# Replacements in a nanobody against a bacterial toxin

The target was a bacterial toxin, or possibly one domain of it: MIVWDEKKNIKLKLERNISFETVSDIILNKQYLDILDNPSRADQNLFVIEVNKYIYAVPFIIDKESNIVLKTIFPSRKLNKKYGGKND

The starting binder was a nanobody: QVQLQESGGGLVQAGGSLRLSCATSTHKLNLYSMAWFRQAPGKEREFVAVLLWSNGNTDYANSVKNRFTISRDNAKNTVYLQMNSLKPEDTAVYYCAAELLGGLSSRPESFDNWGQGTQVTVSS

The two are predicted to dock like this:
């Protein structure tokens, strides 16, 4: 199951015009580009996801009930250089 | 992609025990569900057991419940299948399988990484 904090989701919708619902659909359809270690948080991994031709990082954990807990969504210039535009 | 290598198969008398091992190539097993399947000649691949690495939850086929135990060793990145009270109908090639971000699925098409299998033969 994929879960998140709805207060954080509302902030993401307002401030970045992106949502955990959109990210959740991509994850469930296995359309993420990669899963990376989070170098700043050993207990977290990052989904690498393309939305509207831009690359986002999505930190997540797996909780004790084996839910995928999404933490936030942020655009990444570093990941956009690595994953963006490689096929064009 | 995770590499999986089964070991521990062999010939055993009915009523005996055997432990299979599945070595994995990744330290990220907390993102995986791990399973055992088996295939007898002329039959479809059959679910045996599944383990969700993150919380240790398991599920079993009814035919092996209370006789087989799936387990893990975090330090060795290894999944085990302890098989007790073996019967001739348990004779099969046993496969280890892994699904990234998986659940407790019993469907072989849910698993995207497979080992090459190890033969278990139970004589009557």
């Amino acid at each position: 199951m994929i879960v998140w904090d709805e207060k954080k989701n509302i902030k993401l919708k307002l401030e970045r015009n992106i949502s955990f619902e959109t990210v959740s659909d991509i994850i469930l359809n296995k359309q993420y580009l990669d899963i990376l270690d989070n170098p700043s948080r050993a207990d977290q991994n990052l989904f690498v996801i393309e939305v509207n031709k831009y690359i986002y990082a999505v930190p997540f954990i797996i909780d004790k009930e084996s839910n995928i807990v999404l933490k936030t969504i942020f655009p990444s210039r570093k990941l956009n250089k690595k994953y963006g535009g490689k096929n064009d | 992609q995770v590499q999986l290598q089964e070991s521990g198969g062999g010939l055993v008398q009915a009523g005996g025990s055997l432990r299979l091992s599945c070595a994995t190539s990744t330290h990220k097993l907390n993102l995986y569900s791990m399973a055992w399947f088996r295939q007898a000649p002329g039959k479809e691949r059959e679910f045996v057991a599944v383990l969700l690495w993150s919380n240790g939850n398991t599920d079993y086929a009814n035919s092996v419940k209370n006789r087989f135990t799936i387990s893990r060793d975090n330090a060795k990145n290894t999944v085990y299948l302890q098989m007790n009270s073996l019967k001739p109908e348990d004779t099969a090639v046993y496969y280890c399988a892994a699904e990234l971000l998986g659940g407790l699925s019993s469907r072989p098409e849910s698993f995207d990484n497979w080992g090459q299998g190890t033969q278990v033969t139970v004589s009557s």

The target's site combined hydrophobic strand residues (I35, L36, F47, F60, I62, I68) with polar ones (D37, N45, S66) and loop residues including K30, Y32 and K64. Numbering runs sequentially along each chain, without an antibody scheme; CDR1, CDR2 and CDR3 are the nanobody's binding loops. All structures and binding effects were computed, with none tested experimentally.

Each variant was built on the best design so far, and its replacements were carried forward only if it did better.

## N55→T/E99→V

The N55→T/E99→V change seemed to hurt predicted binding. Binder N55 in CDR2 had hydrogen-bonded to target S66 and the K64 backbone, while E99 in CDR3 formed a salt bridge with target K30. Threonine has less reach and valine no charge, so either could have mattered.

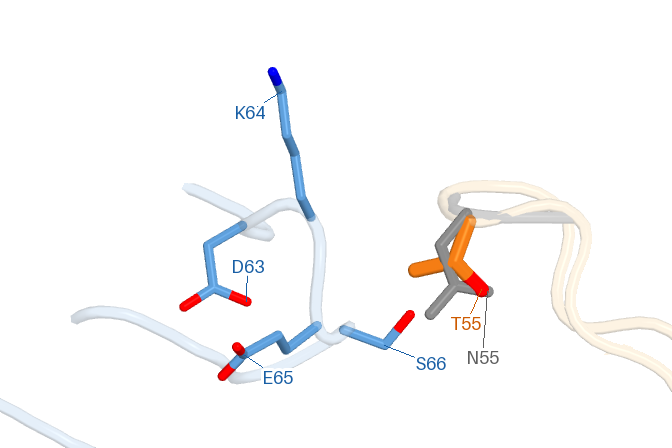
N55→T laid onto the earlier pose near target K64 and S66, with the old side chain gray, the new orange and target residues blue. Dashes in these pictures mark polar contacts in a single prediction; the text counts only contacts that most of the models share.

## L31→S/N55→T

Grafting L31→S/N55→T onto the starting design loosened its modeled grip. L31 in CDR1 had rested against target N45 and F60. Small, polar serine may have given up that packing, although N55 changed too.

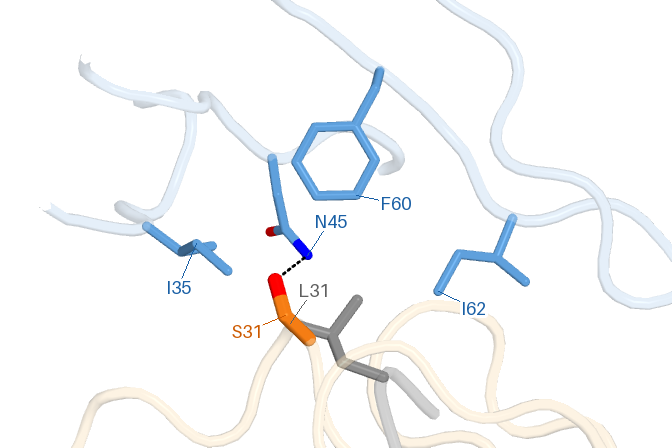
L31→S near target N45 and F60.

## K28→R/S54→Y

Given K28→R/S54→Y, the model expected diminished binding. K28 in CDR1 had formed a salt bridge with target D37, and S54 in CDR2 had touched target I62 and hydrogen-bonded to S66. Arginine kept the charge and tyrosine added bulk, but no reliable pose emerged to show their effects.

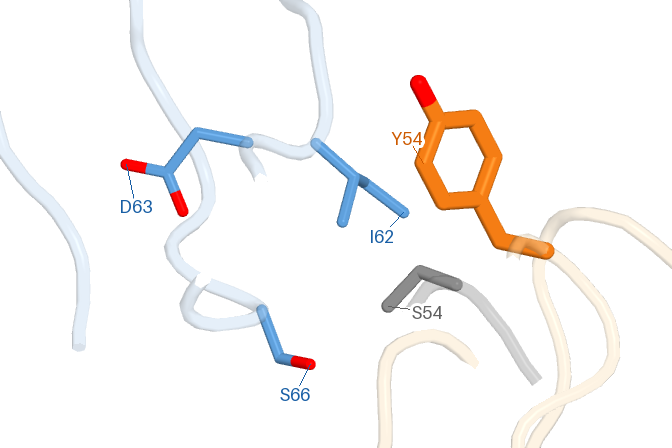
S54→Y near target I62 and S66.

## L101→I/D112→N

By the model's reckoning, L101→I/D112→N bound more weakly than the starting design. L101 in CDR3 had nestled against target Y32, I35, F47 and I68, whereas binder D112 made no consistent contact. Isoleucine branches nearer the backbone and perhaps fitted that patch less well.

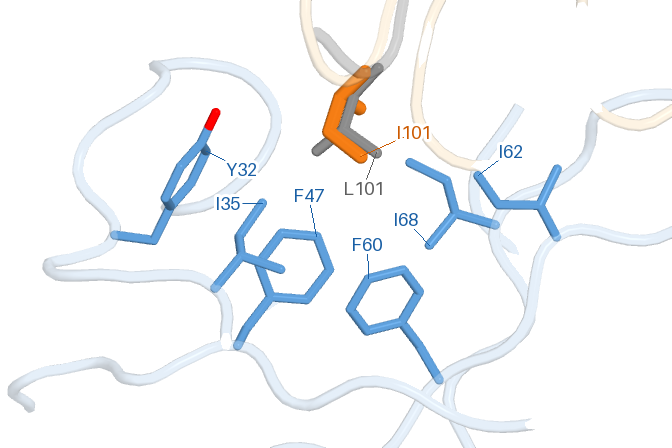
L101→I near target Y32, I35, F47 and I68.

## N30→H/L31→G

The N30→H/L31→G change appeared to harm predicted binding. Binder N30 had only grazed target I62. Glycine removed the side chain that met target N45 and F60, a plausible cost, though the new contacts were uncertain.

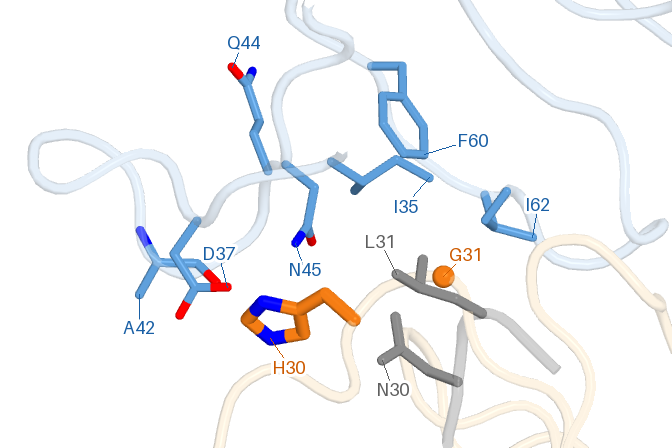
N30→H/L31→G near target N45, F60 and I62.

## S54→D/N55→F

Adding S54→D/N55→F weakened the starting design's computed hold. Both original residues had hydrogen-bonded to target S66. Neither new side chain normally donates a hydrogen bond, which may have disrupted that arrangement.

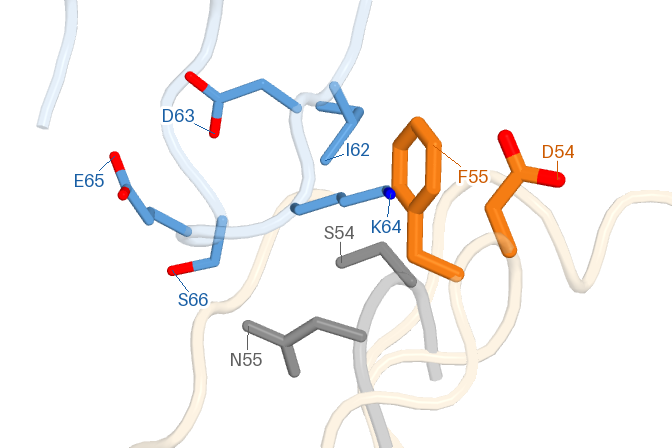
S54→D/N55→F near target K64 and S66.

## W53→A/S54→F

With W53→A/S54→F, binding was expected to decline. Binder W53 had no persistent target partner, while phenylalanine removed the hydroxyl that S54 had offered target S66. The variant could not be placed reliably, leaving the cause open.

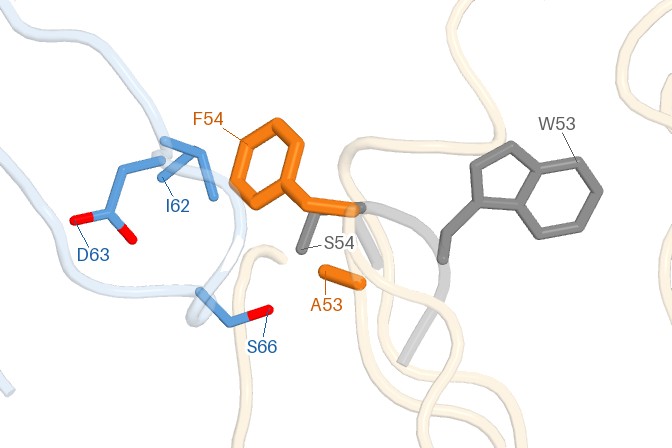
W53→A/S54→F laid onto the earlier pose near target I62 and S66.

## L52→G/L100→Y/L101→I

The model judged L52→G/L100→Y/L101→I a weaker binder than the starting design. Binder L52 had merely brushed target S66, but L100 and L101 both lay against target I35. Reshaping these neighbors together may have disturbed their hydrophobic fit.

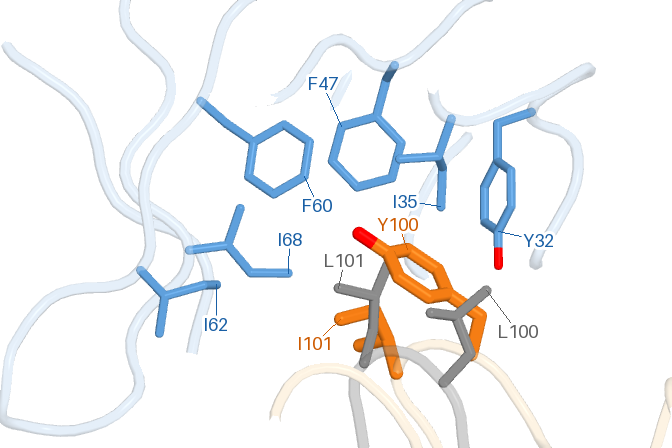
L100→Y/L101→I near target Y32, I35 and F47.

## K28→R/N30→S/L52→P

The K28→R/N30→S/L52→P change was predicted to hurt. Of these binder residues, only K28 had made a substantial contact, with target D37. Arginine could have altered that salt bridge, or proline could have strained CDR2.

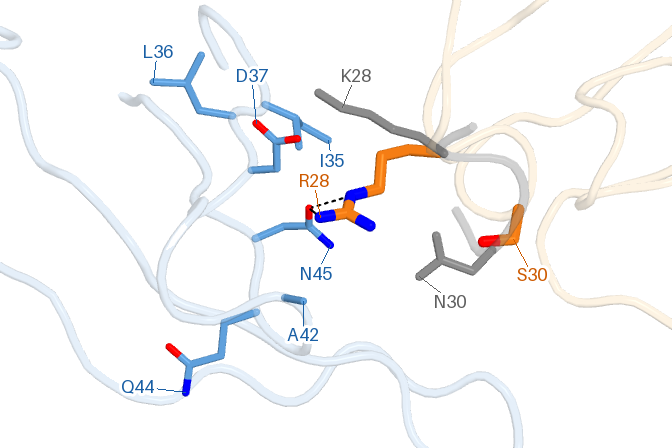
K28→R/N30→S near target D37 and N45.

## L31→R/S54→A

Introducing L31→R/S54→A loosened the predicted grip. Arginine put a charge where leucine had met hydrophobic target F60, and alanine lacked a hydroxyl for target S66. Either might have been responsible.

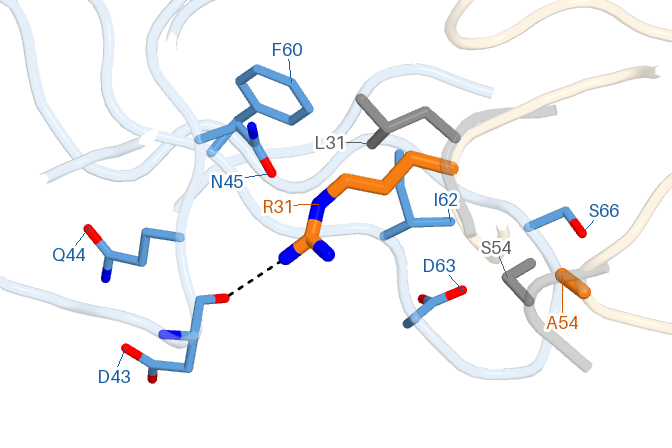
L31→R/S54→A near target F60 and S66.

## S54→Y/N55→D/L100→I

Given S54→Y/N55→D/L100→I, the model anticipated poorer binding. Aspartate lacked asparagine's donor for the target K64 backbone, while the other replacements changed shapes beside target I62 and I35. Without a dependable pose, these remained only possible causes.

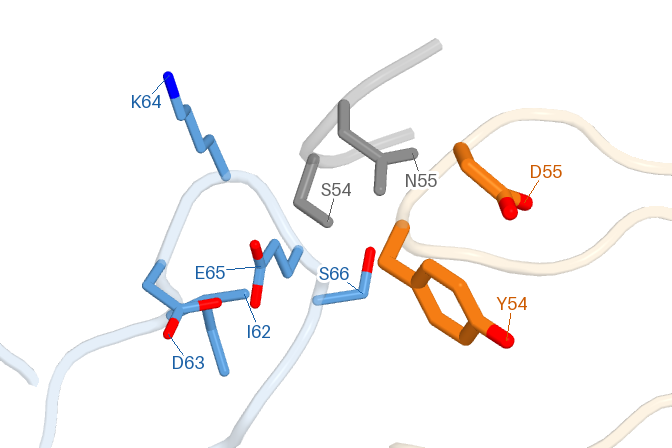
S54→Y/N55→D near target I62, K64 and S66.

## W53→Y/S54→G

By the model's estimate, W53→Y/S54→G bound more strongly than the starting design, and it became the best design so far. Where tryptophan had lacked a steady partner, binder Y53 packed against target I62 and S66 and made backbone-involving hydrogen bonds with S66. G54 only skimmed those residues, so it may have made room for tyrosine to take over from serine. Binder K28 also gained packing with target L36, and binder L100 with target Y32.

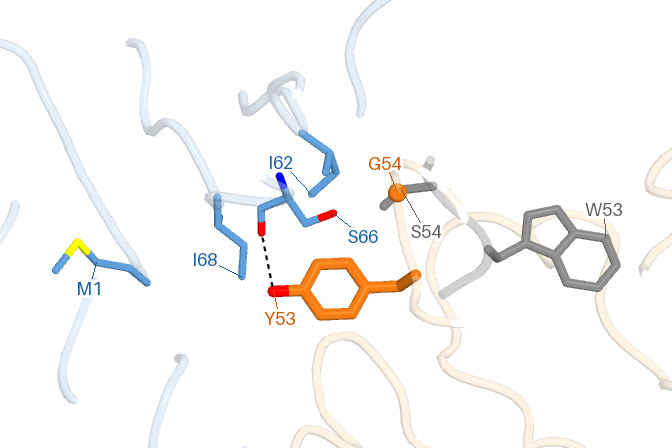
W53→Y/S54→G near target I62 and S66, with the old binder laid onto the new pose.

## G54→N/N55→Y

The G54→N/N55→Y change seemed to reduce predicted binding relative to the new best design so far. Binder G54 had made little contact, while N55 had hydrogen-bonded to target K64 and S66. Larger side chains may have crowded this turn.

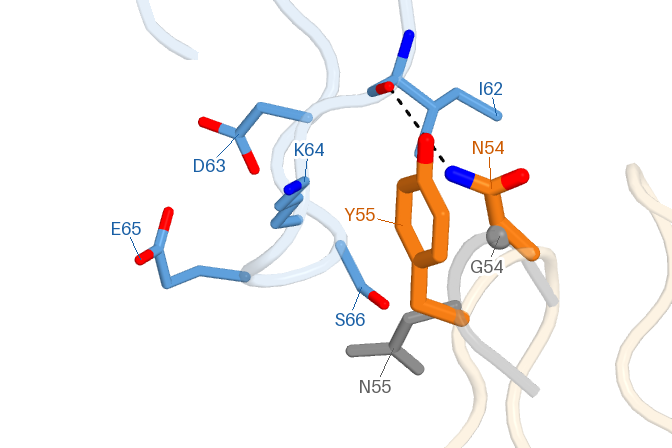
G54→N/N55→Y near target K64 and S66.

## Y53→H/G54→P/L100→K

Grafting Y53→H/G54→P/L100→K onto the best design so far greatly loosened its modeled grip. Binder Y53 had engaged target I62 and S66, and binder L100 had covered target Y32 and I35. No trustworthy pose remained; a smaller ring, a stiffer turn and a charge at a hydrophobic contact could each have contributed.

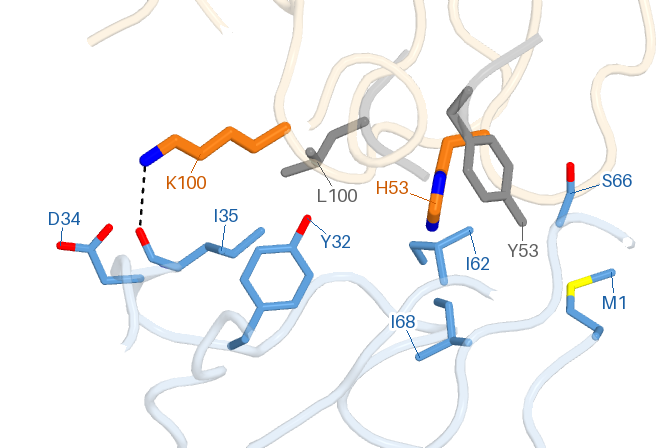
Y53→H/L100→K near target Y32, I35, I62 and S66.

## K28→M/E109→S

Given K28→M/E109→S, the model expected improved binding, and both replacements were kept. Binder K28 had packed against target I35 and L36, paired with D37 and hydrogen-bonded to N45. Methionine gave up the polar bonds and lay along target I35, L36 and D37, while binder H27 gained packing and a hydrogen bond with D37, perhaps compensating. Binder position 109 had no steady contact before or after.

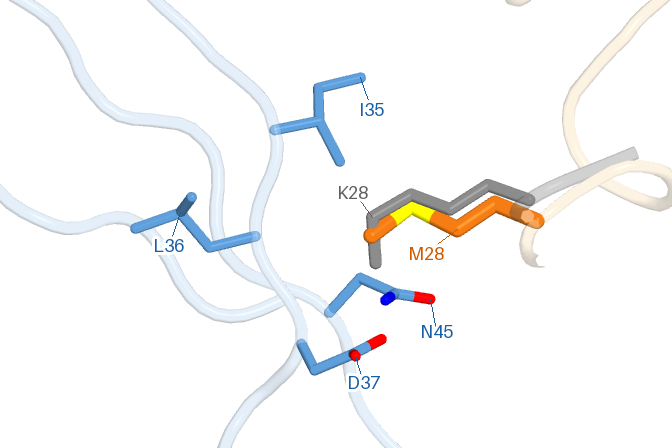
K28→M near target I35, L36 and D37.

## L31→I/N55→Y/S110→D

The model rated L31→I/N55→Y/S110→D a far weaker binder than the best design so far. Binder Y55 leaned on target D63 and K64 in place of asparagine's hydrogen bonds to S66, plausibly a poor trade. Binder I31 kept target I62 but exchanged F60 for I35, which binder M28 lost. Binder D110 scarcely reached target K30, and new packing between binder Y53 and target I68 apparently did not compensate.

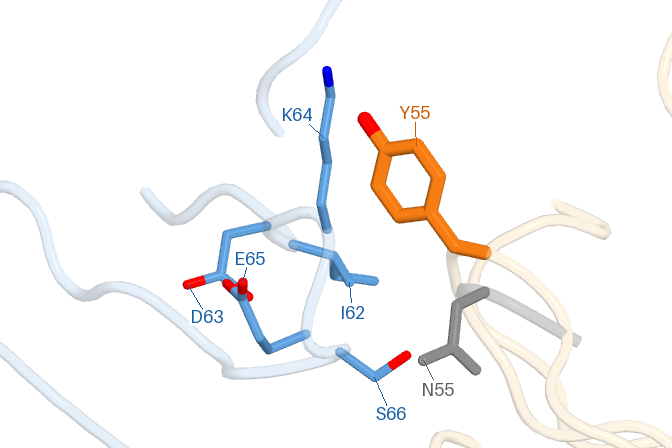
N55→Y near target D63, K64 and S66.

## N57→K/L101→F/F111→Y

The N57→K/L101→F/F111→Y change seemed to help predicted binding and was kept. Binder L101 had by then contacted target F47 and I68; phenylalanine retained both and also reached I35 and F60. Its broad ring probably filled the hydrophobic patch better. Binder positions 57 and 111 made no lasting contacts before or after, but their contribution was not separated.

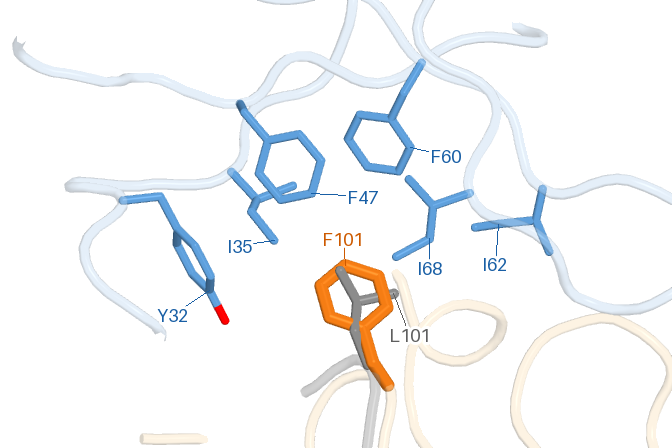
L101→F near target I35, F47, F60 and I68.

## The resulting design

The best design overall carried K28→M/W53→Y/S54→G/N57→K/L101→F/E109→S/F111→Y. Its interface was confidently modeled, and it was predicted to bind far better than the starting design.

Its sequence was: QVQLQESGGGLVQAGGSLRLSCATSTHMLNLYSMAWFRQAPGKEREFVAVLLYGNGKTDYANSVKNRFTISRDNAKNTVYLQMNSLKPEDTAVYYCAAELFGGLSSRPSSYDNWGQGTQVTVSS

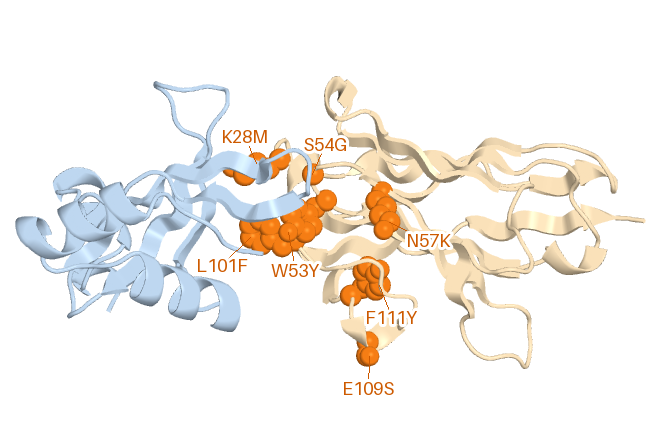
The final complex, with the target pale blue, the binder pale orange and side chains differing from the start as orange spheres.

## What this target wants from a binder

The predictions favored hydrophobic binder side chains over the target's strands: flexible M28 along I35, L36 and D37, L31 on F60 and I62, L100 on I35 and nearby Y32, and aromatic F101 across I35, F47, F60 and I68. They also favored hydrogen bonds to target S66 from binder Y53 and N55, with a small glycine between them. Binder H27 supplied a polar partner for target D37, and binder E99 a countercharge for target K30.

The predictions argued against replacing binder L31, N55 or L100, enlarging position 54, or using arginine at 28 or isoleucine at 101. Every variant doing so fared worse, although each carried other replacements too, so no single one was shown to be the cause.